# Designing a minibinder for molybdenum cofactor cytidylyltransferase

The binder covers a surface of bacterial molybdenum cofactor cytidylyltransferase that includes the start of the chain, parts of two helices and the neighbouring loops. It is an 87-residue minibinder that meets this surface with its third and fourth helices and the loop between them.

Target sequence: MLIEAVILAAGFSSRAKSYKMTLKVREKTVIERAIESMLNVSSRVIVVGGYKIEKLKPIINRYKNVELIFNENFQEGMFSSVKKGFSHIKGDSFFFMPGDYPLIDDKVCLKLLKHRENEIVIPTYNGKKGHPILMKSYLAKELLQSSKYSNLREFINTKKPIFIPVENEGILLDIDTMEDYKRILALS

Starting binder sequence: DIVAAAKDLGVQRAVLDAVRELVEDARRRGDPVTEDLARGLLKIAQSLFAFADRDVDVYELKRFVIEQHLVRIRNLLRRIAEEARRQ

The predicted pose of the binder on its target:
């Protein structure tokens, strides 16, 4: 049984968001921390790039077992990038997360993997749903074959995910603003 | 038993020494493609052994994650072997 990971880094909405992927947290960029958290538990990582993918390429090229793919439709929104990433999955299950979550650790991932027999496993912290999520790969195929959904949440709502409490607030902490970044630095 | 082997300090040292020698041999031969792949292999081996040294309370989960790292190593070894055949 092979576990892979999909990381979204295709955001078109802001140069600041793409630039934030290269902000440093404890000597590593935000995107490097996301990649490494997934490589700790996965056989392969797929990074979906879009807007300013050229800034990611030199970073990704330093990793073996990480594939950078271009979503040419990134302007259509996040769901197009979700589908692009899902179309490249070859393993039996996969982790899914946005690339701007720099505080994910392998304890979270191990806890989710204890429940890998379930179709969808979602971490919670203080009752709030976070990332990464763990999914069976046949669900990705099902999503790609359907025209009924506008986003991943709608698809997941038709399933029966299980929710696993974790001790890491980092599952909720993405970087959208410089204030978020300062908070992340203080917590790291 | 792959968990026991991955935790064995003698095995860890032997593997890391062998991979470091592969990196150095590629560098001495002026083979930058193989050197880059071997440096990647060194990082994967270090990650595997760091994980194997962790206290994970469920043996089957620990074995499962070690297997993911071994797949990464196997794939990279295959790429190194393919590069050697081109030369």
């Amino acid at each position: 049984m092979l576990i892979e990971a999909v990381i979204l880094a295709a955001g078109f909405s802001s140069r600041a968001k793409s630039y934030k992927m290269t902000l440093k947290v404890r000597e590593k960029t935000v995107i490097e921390r996301a990649i490494e958290s997934m490589l700790n538990v996965s056989s392969r990582v797929i990074v979906v790039g879009g807007y300013k993918i050229e800034k990611l390429k030199p970073i990704i090229n330093r990793y073996k077992n990480v594939e950078l793919i271009f979503n040419e439709n990134f302007q259509e929104g996040m769901f197009s990038s979700v589908k692009k990433g899902f179309s490249h999955i070859k393993g039996d299950s996969f982790f899914f997360m946005p690339g701007d979550y720099p505080l994910i650790d392998d304890k979270v991932c191990l806890k989710l993997l204890k429940h890998r027999e379930n179709e969808i496993v979602i971490p919670t912290y203080n009752g709030k749903k976070g990332h990464p999520i763990l999914m069976k790969s046949y669900l990705a195929k099902e999503l790609l074959q359907s025209s009924k959904y506008s986003n991943l949440r709608e698809f997941i709502n038709t399933k029966k995910p299980i929710f696993i409490p974790v001790e890491n607030e980092g599952i909720l902490l993405d970087i959208d603003t410089m204030e978020d970044y300062k908070r992340i630095l203080a917590l790291s | 038993d792959i968990v026991a082997a991955a935790k064995d300090l003698g095995v860890q040292r032997a593997v890391l020494d062998a991979v470091r020698e592969l990196v150095e041999d590629a560098r001495r031969r002026g083979d930058p493609v193989t050197e880059d792949l071997a440096r990647g292999l060194l990082k994967i081996a270090q990650s595997l052994f760091a994980f194997a040294d962790r206290d994970v309370d469920v043996y089957e989960l620990k074995r499962f994650v070690i297997e993911q790292h071994l797949v990464r190593i196997r794939n990279l070894l295959r790429r190194i072997a393919e590069e050697a055949r081109r030369q």

All structures and binding effects here are computed rather than measured. Each variant is built on and compared with the reference, the best design so far. Residues belong to the binder unless marked as the target's.

## The connecting loop and the adjoining helix

Loop residue V58 only grazes target K114. What does V58->D do?

Result: The substitution is expected to help, and it enters the reference. D58 still only grazes target K114, while D57 loses its salt bridge to that lysine. A negative charge may suit this basic neighbourhood, but the contacts alone do not explain the gain.

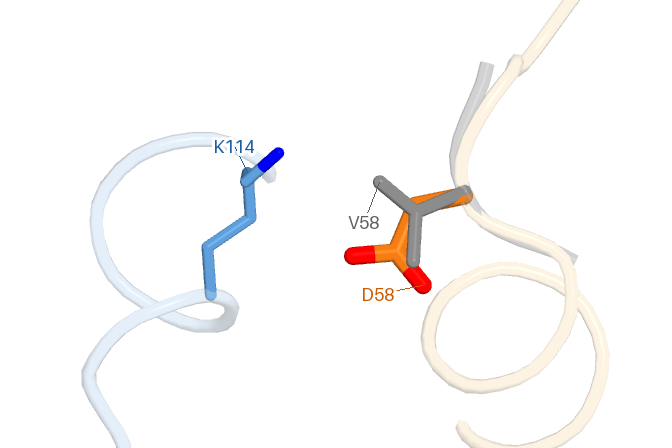
V58->D beside target K114, with the old side chain gray, the new one orange and target residues blue. In every panel, a dashed line is a polar contact in that particular model; a bond that most other predictions lack is treated as absent in the text.

In the fourth helix, L61 rests against target L110, L113 and K114, and H69 against target N40. How do L61->F and H69->Y fare together?

Result: The variant ranks far worse. It has no reliably predicted placement on the target, so its contacts cannot be read. Crowding by either larger ring is one possibility.

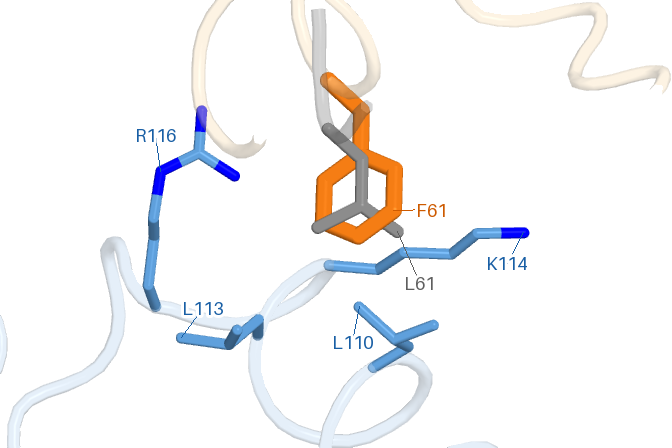
L61->F with target L110, L113, K114 and R116.

F64 lies against target M1, I3 and R116, while V65 brushes target N40, V41, L110 and L113. What follows from F64->Y with V65->M?

Result: The pair is predicted to destabilize the complex greatly. Y64 hydrogen-bonds to the backbone of target I3 and V41, and M65 packs against target V41 and L110. However, the binder shifts: Q68 loses its hydrogen bonds to the backbone of target M1 and I3, and D36 its salt bridge to target K64. These losses may outweigh the gains, which include salt bridges to target R116.

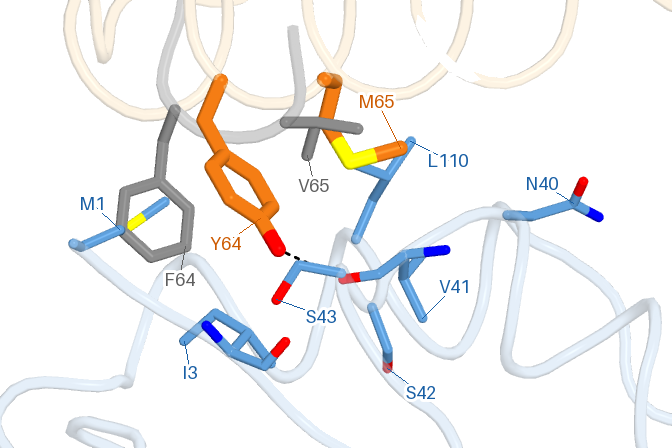
F64->Y and V65->M near target M1, I3, V41 and L110.

Loop residue R54 forms a salt bridge with target D106. How does R54->M compare?

Result: The predicted effect is strongly negative. M54 finds no lasting partner, and the binder moves, taking L61 off target L110 and bringing D36 near the like-charged target E27. The salt bridge, which neutral methionine cannot form, probably helps hold the binder in position.

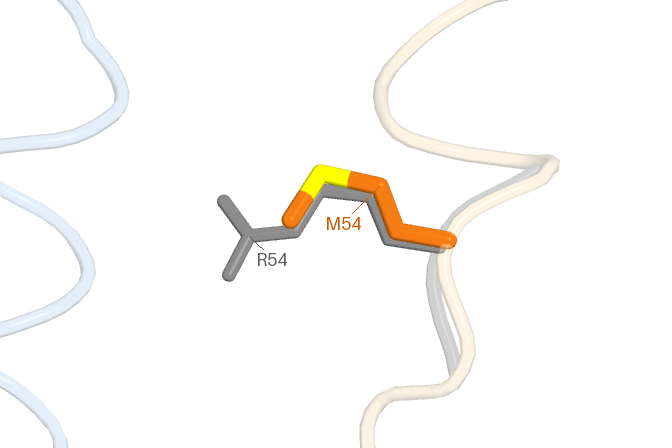
R54->M, with the old binder laid onto the new pose.

## The edges and middle of the interface

D58 lightly touches target K114, and at the other edge L76 leans on target K64. What happens with D58->R and L76->Y?

Result: Together they are predicted to weaken binding considerably. R58 packs against target K114, D57 regains its salt bridge there, and Y76 contacts target K64 and N65, hydrogen-bonding to the former's backbone. These added contacts do not explain the drop, though a positive charge beside a lysine could be costly.

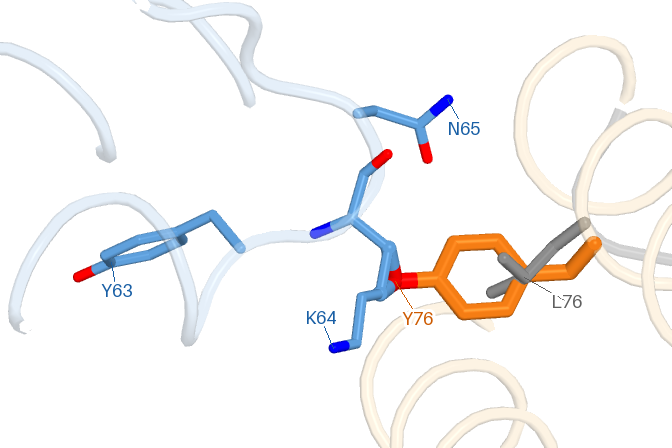
L76->Y with target Y63, K64 and N65.

D58 sits at the fringe of target K114, and F64 covers target M1, I3 and R116. What if both shrink, through D58->S and F64->T?

Result: The variant ranks about the same, and the reference stays. S58 has no steady contact, T64 only skims target I3 and R116, and H69 leaves target N40. In possible compensation, D57 pairs with target K114 again and Q68 reaches target S43. An aromatic ring at position 64 appears dispensable.

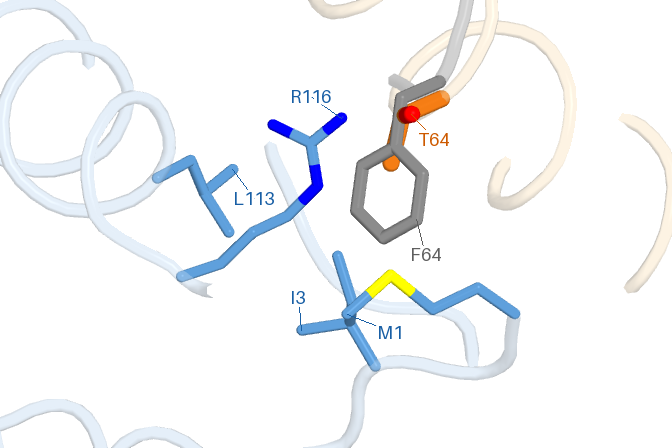
F64->T with target M1, I3, L113 and R116.

Q68 hydrogen-bonds to the backbone of target M1 and I3, and R72 to target N65 and the backbone of target L39. What comes of Q68->S with R72->P?

Result: This combination is expected to hurt. Those hydrogen bonds vanish, with S68 scarcely reaching target V41, S42 and S43, though P72 still lies against target S43 and N65. Serine is probably too short, and proline may also distort the helix.

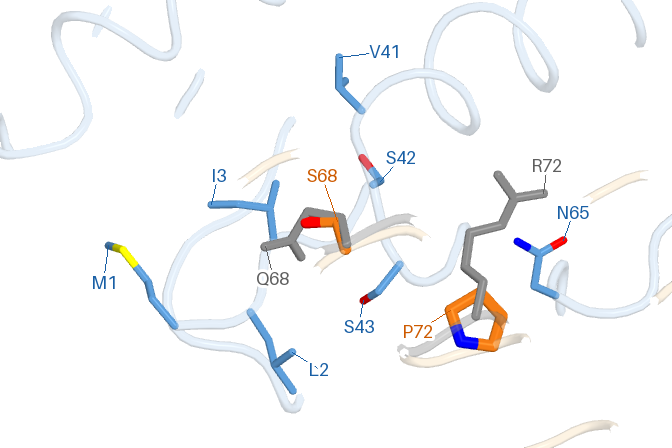
Q68->S and R72->P near target M1, I3, S43 and N65.

## Around target L110 and L113

E60 makes glancing contact with target R116, next to where L61 meets target L110, L113 and K114. How do E60->W and L61->W affect the complex?

Result: They are predicted to destabilize it severely, and no dependable bound arrangement emerges. Tryptophan may be too bulky for position 61, although the substitutions cannot be separated here.

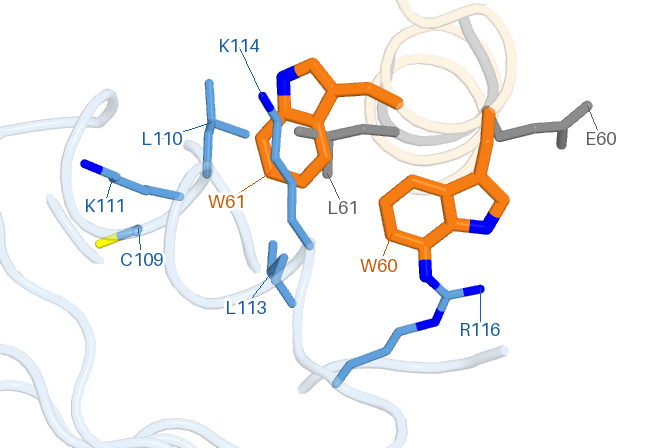
E60->W and L61->W near target L110, L113, K114 and R116.

Loop residue V56 just reaches target L110, part of the patch under L61. Where does a variant with V56->F and L61->M rank?

Result: It ranks far worse. F56 makes no consistent contact, M61 keeps leucine's partners, and F64 gains target L113. Nothing in these contacts clearly accounts for the loss.

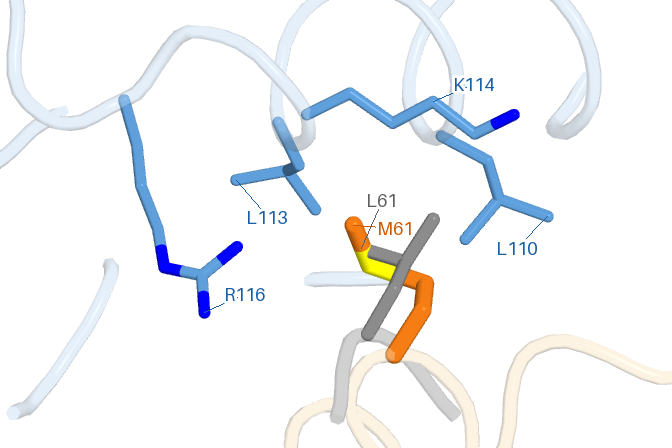
L61->M with target L110, L113, K114 and R116.

With E60 again brushing target R116 and L61 on target L110, L113 and K114, what do E60->Y and L61->D do?

Result: Binding is predicted to weaken sharply. Y60 has no stable partner, and D61 keeps only target K114, although F64 picks up target L113. A short, charged side chain is probably a poor cover for the target's leucines.

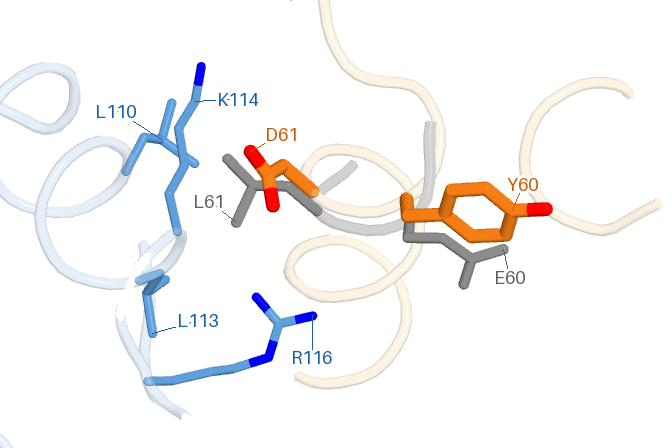
E60->Y and L61->D with target L110, L113, K114 and R116.

F51, in the third helix, also presses on target L110, while D58 grazes target K114. What is the effect of F51->L with D58->Q?

Result: The predicted effect is negative. L51 loses hold of target L110, and Q58 remains marginal, while V65 gains target V41 and Q68 gains target S43. Shorter reach at position 51, lost charge at position 58, or both could be responsible.

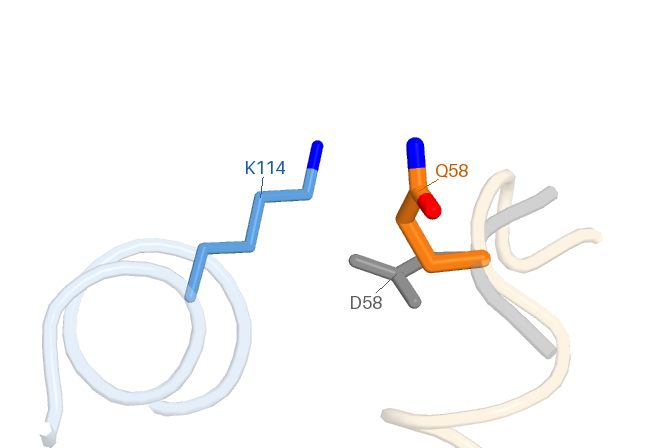
D58->Q beside target K114.

L61 packs against target L110, L113 and K114. What does L61->M do on its own?

Result: It is expected to hurt greatly, so it could account for the earlier outcome with V56->F. M61 touches the same residues, and R79 even gains a hydrogen bond to the backbone of target K64. The contacts offer no explanation, but branched leucine may fit more snugly than flexible methionine.

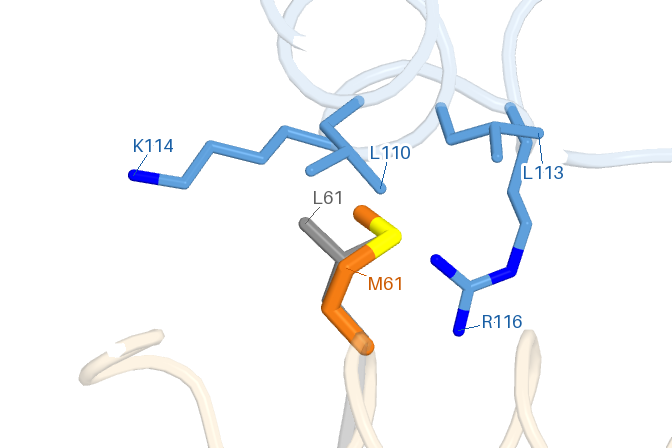
L61->M among target L110, L113, K114 and R116.

## Along the fourth helix

F64 contacts target M1, I3 and R116, and L76 contacts target K64. How do F64->L and L76->V fare?

Result: The pair is predicted to strengthen binding, and both join D58 in the reference. L64 keeps target M1 and R116 but releases target I3, and V76 stays on target K64. Q68 adds packing against target S43, and R79 hydrogen-bonds to the backbone of target K64. Smaller hydrophobic side chains may let the helix settle better, though neither substitution can be credited alone.

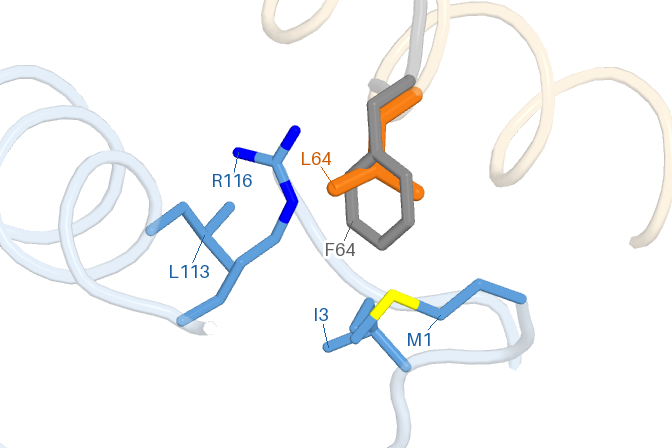
F64->L with target M1, I3, L113 and R116.

Q68 hydrogen-bonds to the backbone of target M1 and I3 while nestling against target I3, V41, S42 and S43. What happens with Q68->R?

Result: The variant ranks far worse, and its position on the target is uncertain. Glutamine's amide both donates and accepts hydrogen bonds, whereas arginine's longer, charged side chain only donates, which may make it unsuitable here.

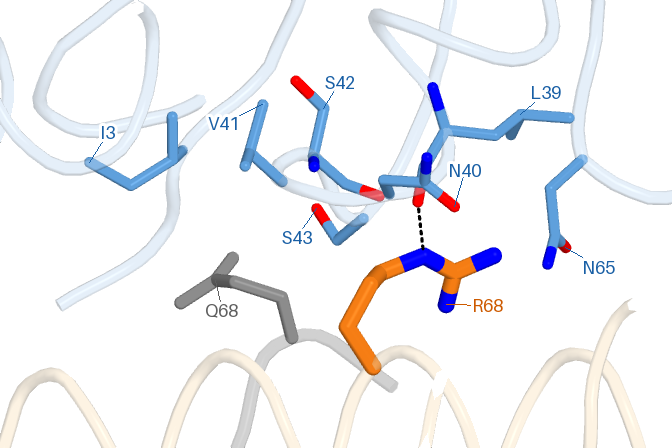
Q68->R near target I3, V41, S42 and S43.

R79 hydrogen-bonds to the backbone of target K64. What does the charge reversal R79->E do?

Result: The predicted effect is neutral, and the reference is kept. E79 has no lasting contact with the target, which suggests that this hydrogen bond contributes little.

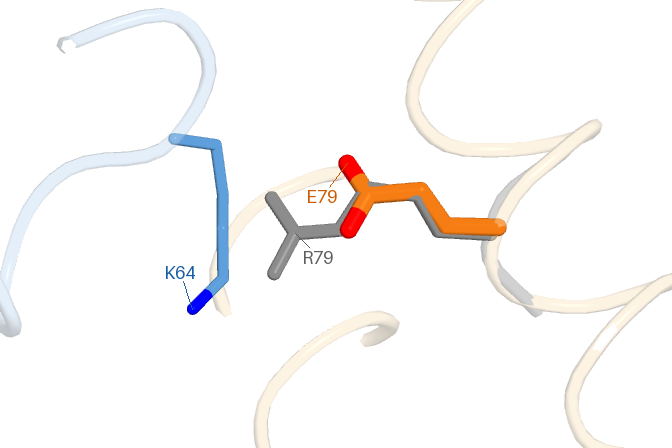
R79->E beside target K64.

E60 only skims target R116. How does E60->Y fare alone?

Result: The ranking hardly moves, and the substitution is not carried forward. Y60 touches target R116 just as lightly. This points to L61->D as the likely problem in the earlier pair, although the reference has since changed.

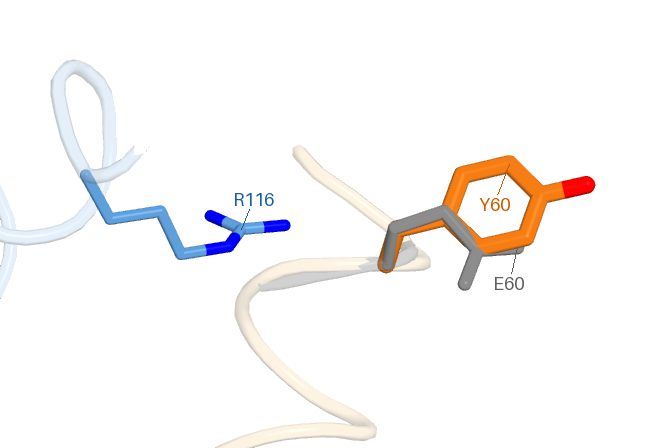
E60->Y beside target R116.

## What this surface wants from a binder

The best design carries V58->D, F64->L and L76->V. It ranks far better than the start and has a confidently predicted interface.

Best binder sequence: DIVAAAKDLGVQRAVLDAVRELVEDARRRGDPVTEDLARGLLKIAQSLFAFADRDVDDYELKRLVIEQHLVRIRNVLRRIAEEARRQ

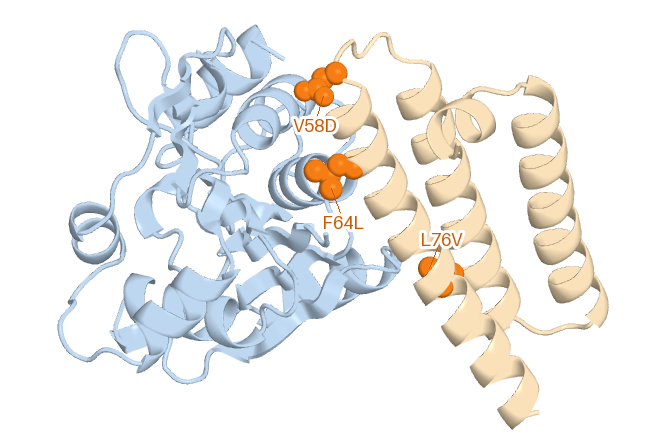
The whole final complex, with the target pale blue, the binder pale orange and side chains that differ from the start as orange spheres.

The predictions most clearly favor leucine at position 61 against target L110, L113 and K114, glutamine at 68 bonding to the backbone of target M1 and I3, and arginine at 54 paired with target D106. A single substitution at each is predicted to weaken binding greatly. F51 on target L110 and R72 on target L39 and N65 also seem worth keeping, though that evidence comes only from paired substitutions.

Around these anchors, the predictions favor aspartate at 58 and, taken together, the compact hydrophobic residues leucine at 64 and valine at 76. Positions 60 and 79 appear more tolerant. The changes to avoid are aromatic, acidic or even methionine replacements at 61, arginine at 68, and anything that disrupts the hydrogen bonds of Q68 or the salt bridge of R54. Several variants add contacts yet rank far worse, so the predictions seem to reward the fit of the anchors above extra contact.